A helical minibinder against Cas2, step by step

We begin with a 91-residue minibinder that lays its second and third helices against a helix and nearby strands and loops of its target, the CRISPR-associated endonuclease Cas2 from Dialister micraerophilus. All the structures and binding effects here come from computation, not measurement.

The target sequence: MRVIVMFDLPTTTAEERKEYMCFRKYLIRKGYDMLQYSVYSRIVKHRDEADSCLFGLQLNIPSSGNVRVLTVTEKQYAQMKIILGKPTVTEEKVCAKELIIL

The starting binder: DEEVSAFVDKFLGDDFEEIEKEYNRLMEAEDAEGAIDILNRINDRLEILYDYAEKGLLSEEQKAMLDKAFESFREYEKRYGDLRARQAAAQ

Computed backbone of the complex, before any changes:
Amino acid sequence: MRVIVMFDLPTTTAEERKEYMCFRKYLIRKGYDMLQYSVYSRIVKHRDEADSCLFGLQLNIPSSGNVRVLTVTEKQYAQMKIILGKPTVTEEKVCAKELIIL
Amino acid sequence: DEEVSAFVDKFLGDDFEEIEKEYNRLMEAEDAEGAIDILNRINDRLEILYDYAEKGLLSEEQKAMLDKAFESFREYEKRYGDLRARQAAAQ
């Protein structure tokens, strides 16, 4: 089973940035892997462990923002489709530089 | 306090530049495992520095440098996420 954590946290103030860094560190310490920006997953063996993860997350949430948690089977996780994976803004700048040469 | 200020200046200056060079090298090599380790090290240090800011231990110039380092970290996270998505799609 996998516990997937998806969040959108404000980072406008120094306190919000500290809370962002603390929450991310909590996820890493608990064995979550970063799948993509603001999306983390952790492998768990059983429903009881998934419920324990949710309880721990509820005790460690930031003061503001949105945090969503979804538990899926390994079969469902393996069926996750990666529809789009393309170059970042940095790679686009390289392409623009090549066009300038032309 | 002078020791704290010197630590902050070194970390946000030359030490941060070296960590950024290492991150960029690992990302160019598509070493996702190495790159996430660097992100986690930056996370730990920024957390400490924001705690110093909360305690009033940073100058306004140091706070501005810290905020710039945080925005760089956010950009590195986005680039890392894009790498992970590309590697997953290639499978």

The binder's acidic side chains meet a row of positive charges on the target: R17, K18, R24 and K25. Between them, binder L46, F70 and F73 gather around target M21. Each step mutates the best binder so far, which we call the template.

The first step combines N40R, K78I and R79I. Binder N40 hydrogen-bonds to target R24 and touches I28, while binder K78 rests against target Y37. R79 has no steady partner. The variant comes out far behind in the prediction. The new arginine only grazes target I28, and binder positions 40 and 43 both lose their hydrogen bonds to target R24. A positive charge beside that arginine is a plausible cause, although three things changed at once.

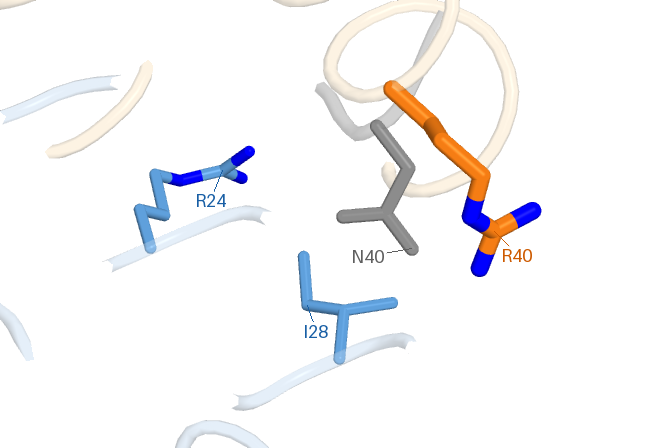
N40R near target R24 and I28, with the old side chain gray, the new one orange and target residues blue. Only one of the repeated predictions is pictured each time, with dashes for its possible hydrogen bonds; the text goes by what most predictions agree on, which may be fewer bonds.

Next come F73D and R74S. The phenylalanine lies against target M21 and R24, and the arginine hydrogen-bonds to target T11 and Y37 while touching Y20. This pair is predicted to destabilize the complex severely. The aspartate finds no lasting contact and the serine hardly reaches target Y37, so the short replacements probably leave part of the interface unfilled.

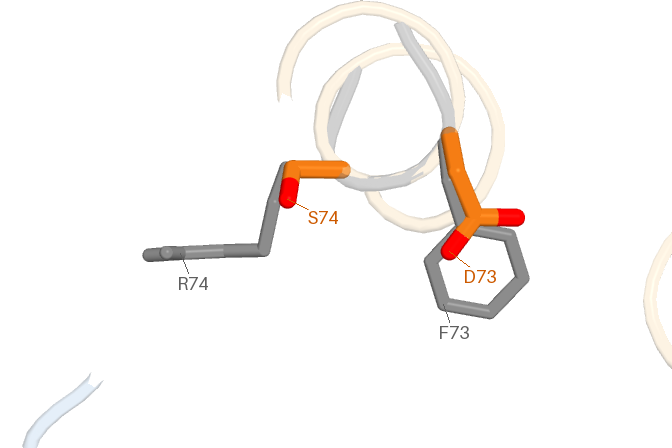
R74S and F73D, with the old binder overlaid on the new pose and no target residue close enough to draw.

Now consider L39D, L46R and R84V. The original residues, respectively, brush target R24, cover target M21 and hydrogen-bond to the backbone of target M34. The result underperforms badly in silico. No reliable pose emerges, so there are no new contacts to explain it. Putting charges in place of two leucines may disturb the binder's packing or its interface.

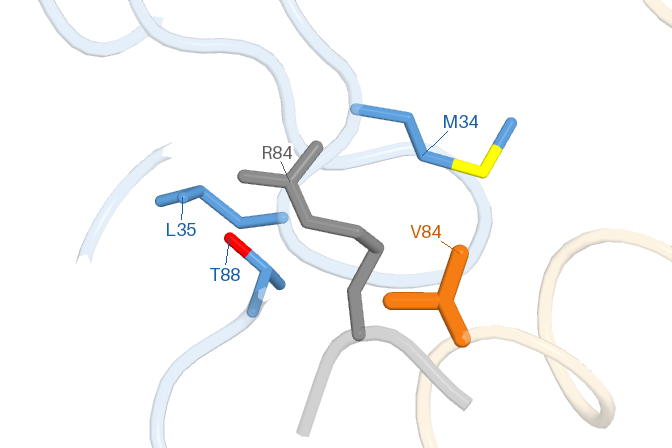
R84V with target M34, L35 and T88.

Still on the starting design, we try I36S, S72K and R74Q. Binder I36 only skims target R24 and M34, binder S72 has no stable contact, and binder R74 reaches target T11, Y20 and Y37. The combination is predicted to boost binding and becomes the template. Of the new residues, only the glutamine holds a contact, a hydrogen bond to target Y37. Removing a positive charge beside a basic surface may help, but that mutation is not tested alone.

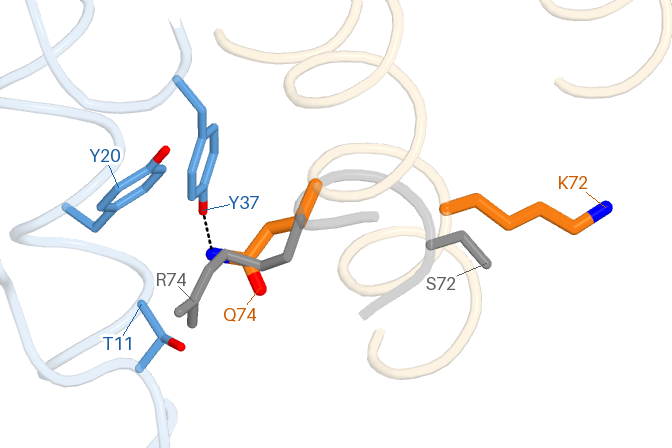
R74Q and S72K with target T11, Y20 and Y37.

The next step brings M27W, G81S and R84W. The methionine has no steady target contact, the glycine sits lightly against target residues 34 to 37, and the arginine here pairs with target D33 and bonds to the M34 backbone. This design comes out behind in the prediction. Binder S81 gains contacts with target Q36 and the Y37 backbone, binder W84 meets target T88, and binder W27 stays unengaged. These gains may not repay the loss of the arginine's polar interactions.

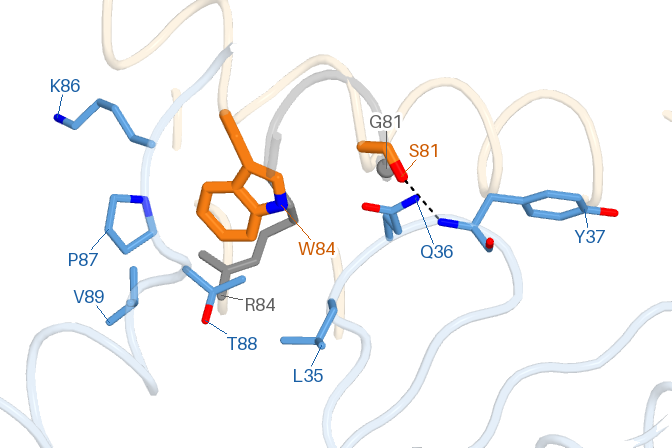
R84W and G81S with target residues including Q36, Y37 and T88, the old binder overlaid on the new pose.

We turn to F70L, E77D and K78L. The phenylalanine spans target T11, R17, Y20 and M21. The glutamate forms a salt bridge with target R24, hydrogen-bonds to Y20 and, like the lysine, touches Y37. Predicted binding diminishes sharply. The aspartate keeps both polar links and binder L78 still meets target Y37, but binder L70 no longer reaches target T11 or Y20. Losing the ring's broad coverage is one likely contributor.

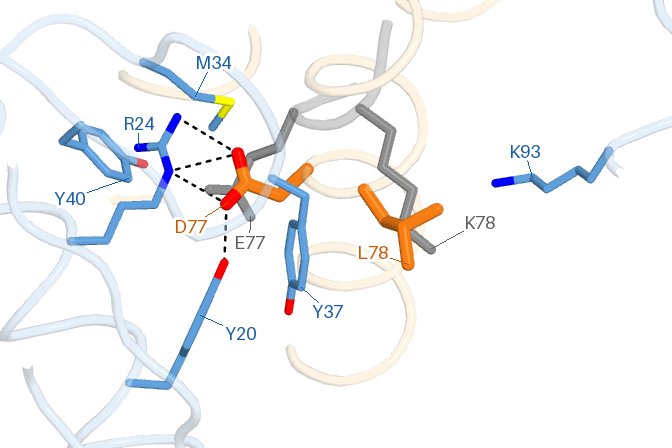
E77D and K78L with target residues including Y20, R24 and Y37.

What about N43I with D44G? The asparagine hydrogen-bonds to target R24 and the M21 backbone, and the aspartate pairs with target K25. Together the mutations are predicted to destabilize the complex. Isoleucine lies against target M21, R24 and K25 but cannot replace those bonds. Glycine gives up the salt bridge and may also loosen the helix.

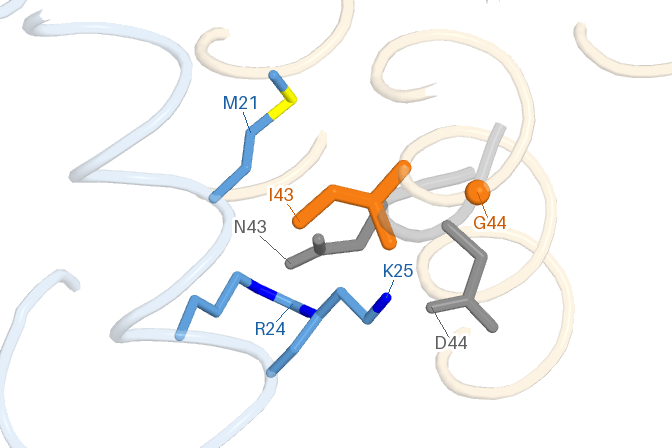
N43I and D44G beside target M21, R24 and K25.

A single mutation follows, E28M, at a first-helix position with no steady target contact. The prediction is essentially unchanged, and we keep the template. Methionine finds no partner either, which probably explains the indifference.

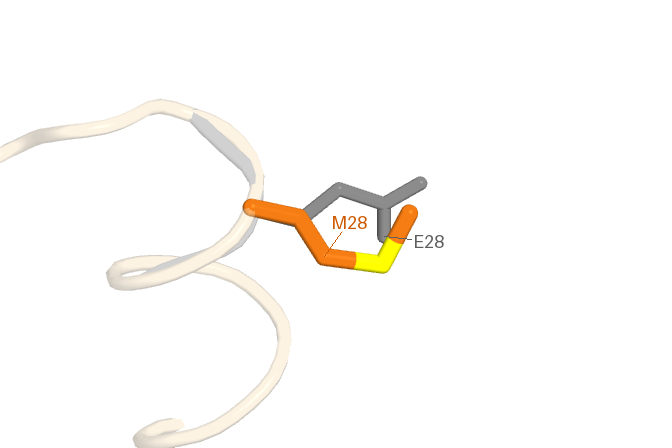
E28M, with the old binder overlaid on the new pose and no target residue near enough to show.

Now we pair D1N with Q74L. The terminal aspartate has no lasting contact, while the glutamine hydrogen-bonds to target Y37. This variant outperforms the template in silico and replaces it. Binder N1 remains unengaged, but the leucine settles against target T11 and Y20. A threonine methyl group and a tyrosine ring offer nonpolar surface, so hydrophobic packing may be worth more here than the hydrogen bond.

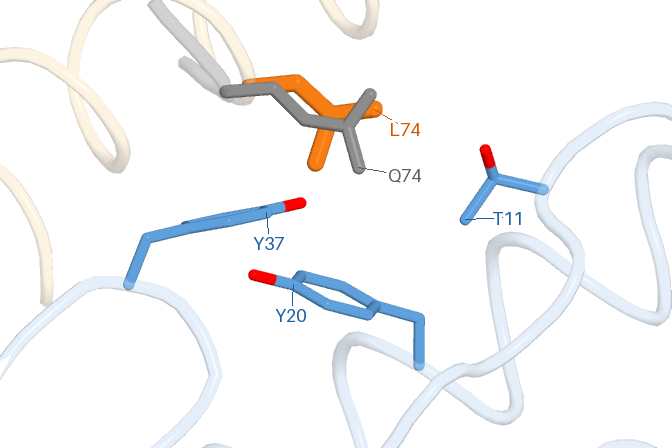
Q74L among target T11, Y20 and Y37.

Farther along the third helix, A85V changes an alanine that just grazes target L35 and I82. It is predicted to stabilize the complex, and we carry it forward. Valine now rests against target Q36, suggesting that its extra bulk fills space at the edge of the interface.

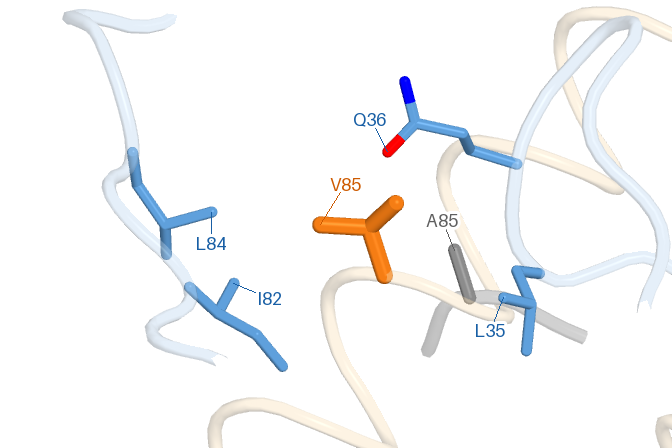
A85V with target L35, Q36, I82 and L84.

Then come L39E and E77Y. The leucine lightly touches target R24, while the glutamate pairs with that same arginine, bonds to target Y20 and touches Y37. The design falls far behind in the prediction. Binder E39 makes its own salt bridge to target R24, and the tyrosine contacts target Y20, R24 and Y37 without the old polar links. Binder N43 also loses its bond to target R24, so the bulky ring or the relocated charge may upset that neighborhood.

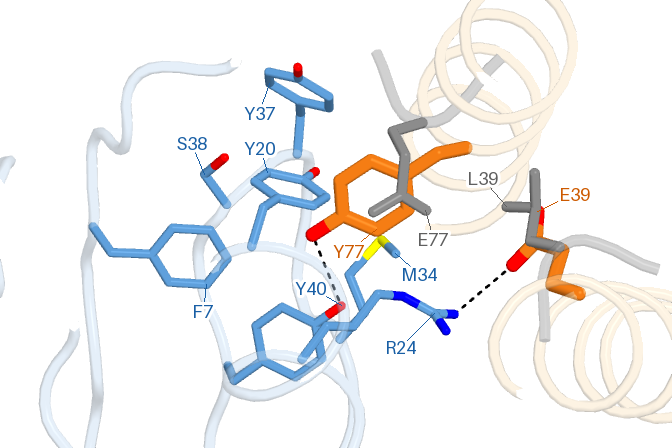
E77Y and L39E with target residues including Y20, R24, M34 and Y37.

Another step joins L39Y, K78E and R79V. The leucine skims target R24, the lysine leans on target Y37, and the arginine has no steady partner. This set is predicted to diminish binding greatly. Tyrosine gains contact with target R24 and valine with target V94, but the glutamate scarcely reaches Y37. Binder F70 and F73 lose contact with target Y20 and R24, respectively, so the additions may come at the expense of central packing.

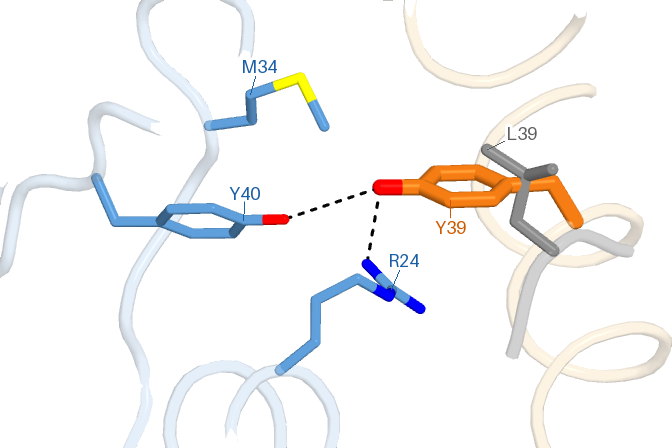
L39Y near target R24, M34 and Y40.

D82Y and R86L alter two residues without stable target contacts. They come out about level in the prediction, and the template stays. Tyrosine reaches target P87, E91 and V94, and leucine meets target A96 and L99. Meanwhile, binder F73 and L74 lose contact with target Y20 and T11, respectively, perhaps cancelling the gain.

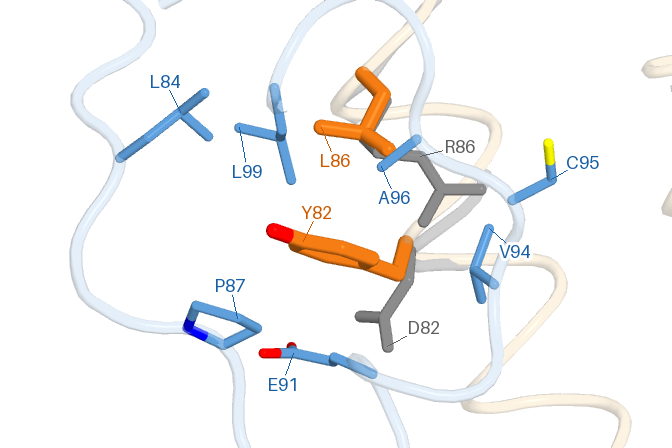
D82Y and R86L with target residues including P87, E91, V94, A96 and L99.

Now take E77L alone, replacing the glutamate that bonds to target Y20 and R24. In silico it performs about as well as the template, which we retain. Leucine fits against target Y20, R24 and Y37. Nonpolar packing apparently can compensate for the lost salt bridge and hydrogen bond.

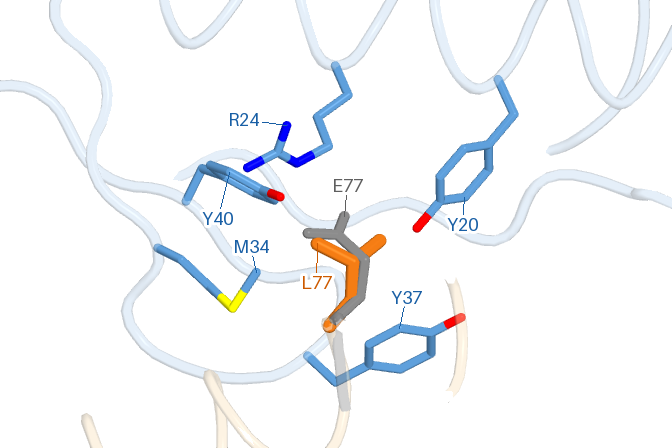
E77L with target Y20, R24, M34, Y37 and Y40.

E77K replaces that same partner of target Y20 and R24 with lysine. It underperforms by a wide margin in silico. Lysine still hydrogen-bonds to target Y20 and touches R24, M34 and Y37, but it puts a positive charge beside the arginine, and binder D44 loses its salt bridge to target K25. Since leucine is tolerated, repulsion is a likelier explanation than the missing acid.

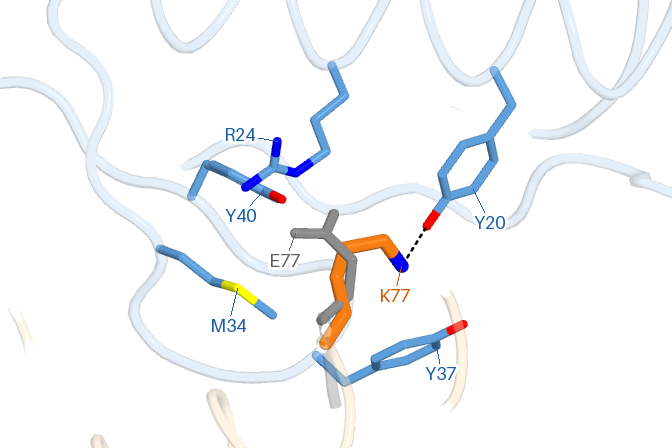
E77K with target Y20, R24, M34, Y37 and Y40.

We also try D67W, F73N and R86I. The aspartate pairs with target R17, the phenylalanine covers target Y20 and R24, and the arginine has no steady contact. The trio is predicted to diminish binding. Tryptophan lies against target A14 and R17, with a backbone hydrogen bond to the latter, while neither of the other new residues engages. The lost salt bridge and the lost phenylalanine packing could each contribute.

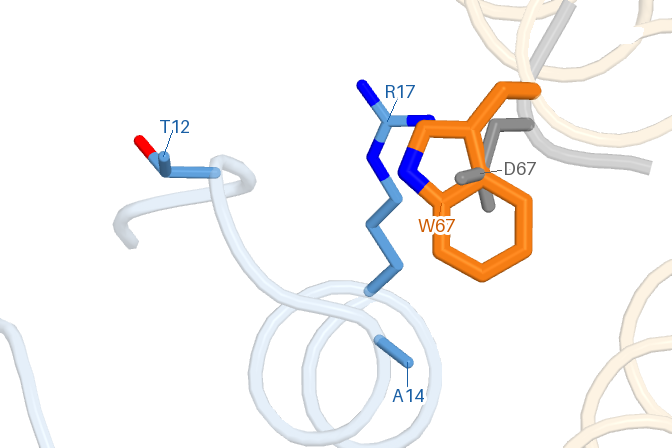
D67W beside target T12, A14 and R17.

The best design overall therefore carries D1N, I36S, S72K, R74L (by way of glutamine) and A85V. It comes out far ahead of the start in the prediction, with a confidently modelled interface.

Its sequence: NEEVSAFVDKFLGDDFEEIEKEYNRLMEAEDAEGASDILNRINDRLEILYDYAEKGLLSEEQKAMLDKAFEKFLEYEKRYGDLRVRQAAAQ

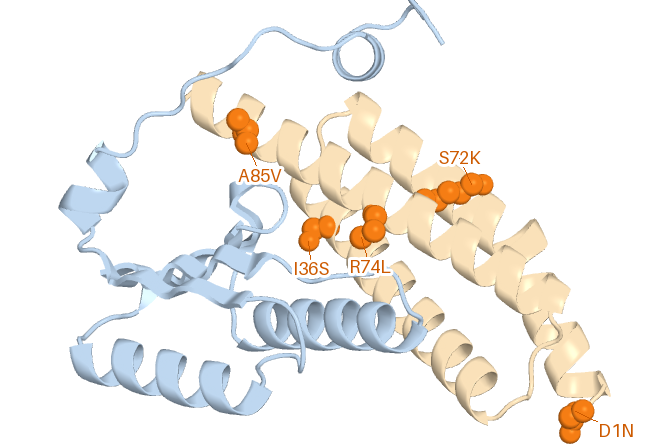
The whole final complex, with the target pale blue, the binder pale orange and side chains that differ from the start as orange spheres.

So what does this target want? The predictions favor a hydrophobic center, with binder L46, Y50, F70 and F73 covering the target helix around Y20 and M21. Around it, they favor keeping acids at binder positions 44, 47, 51, 54 and 67 to meet target K25, K18 and R17, asparagines at binder 40 and 43 for target R24, and binder R84 for the target M34 backbone. Much of this rests on modelled contacts and combined mutations.

On the binder's third helix, the predictions favor leucine at 74, valine at 85, and either glutamate or leucine at 77. They argue against positive charge near target R24 and, less directly, against shrinking the central aromatic residues or trading established polar links for bulk.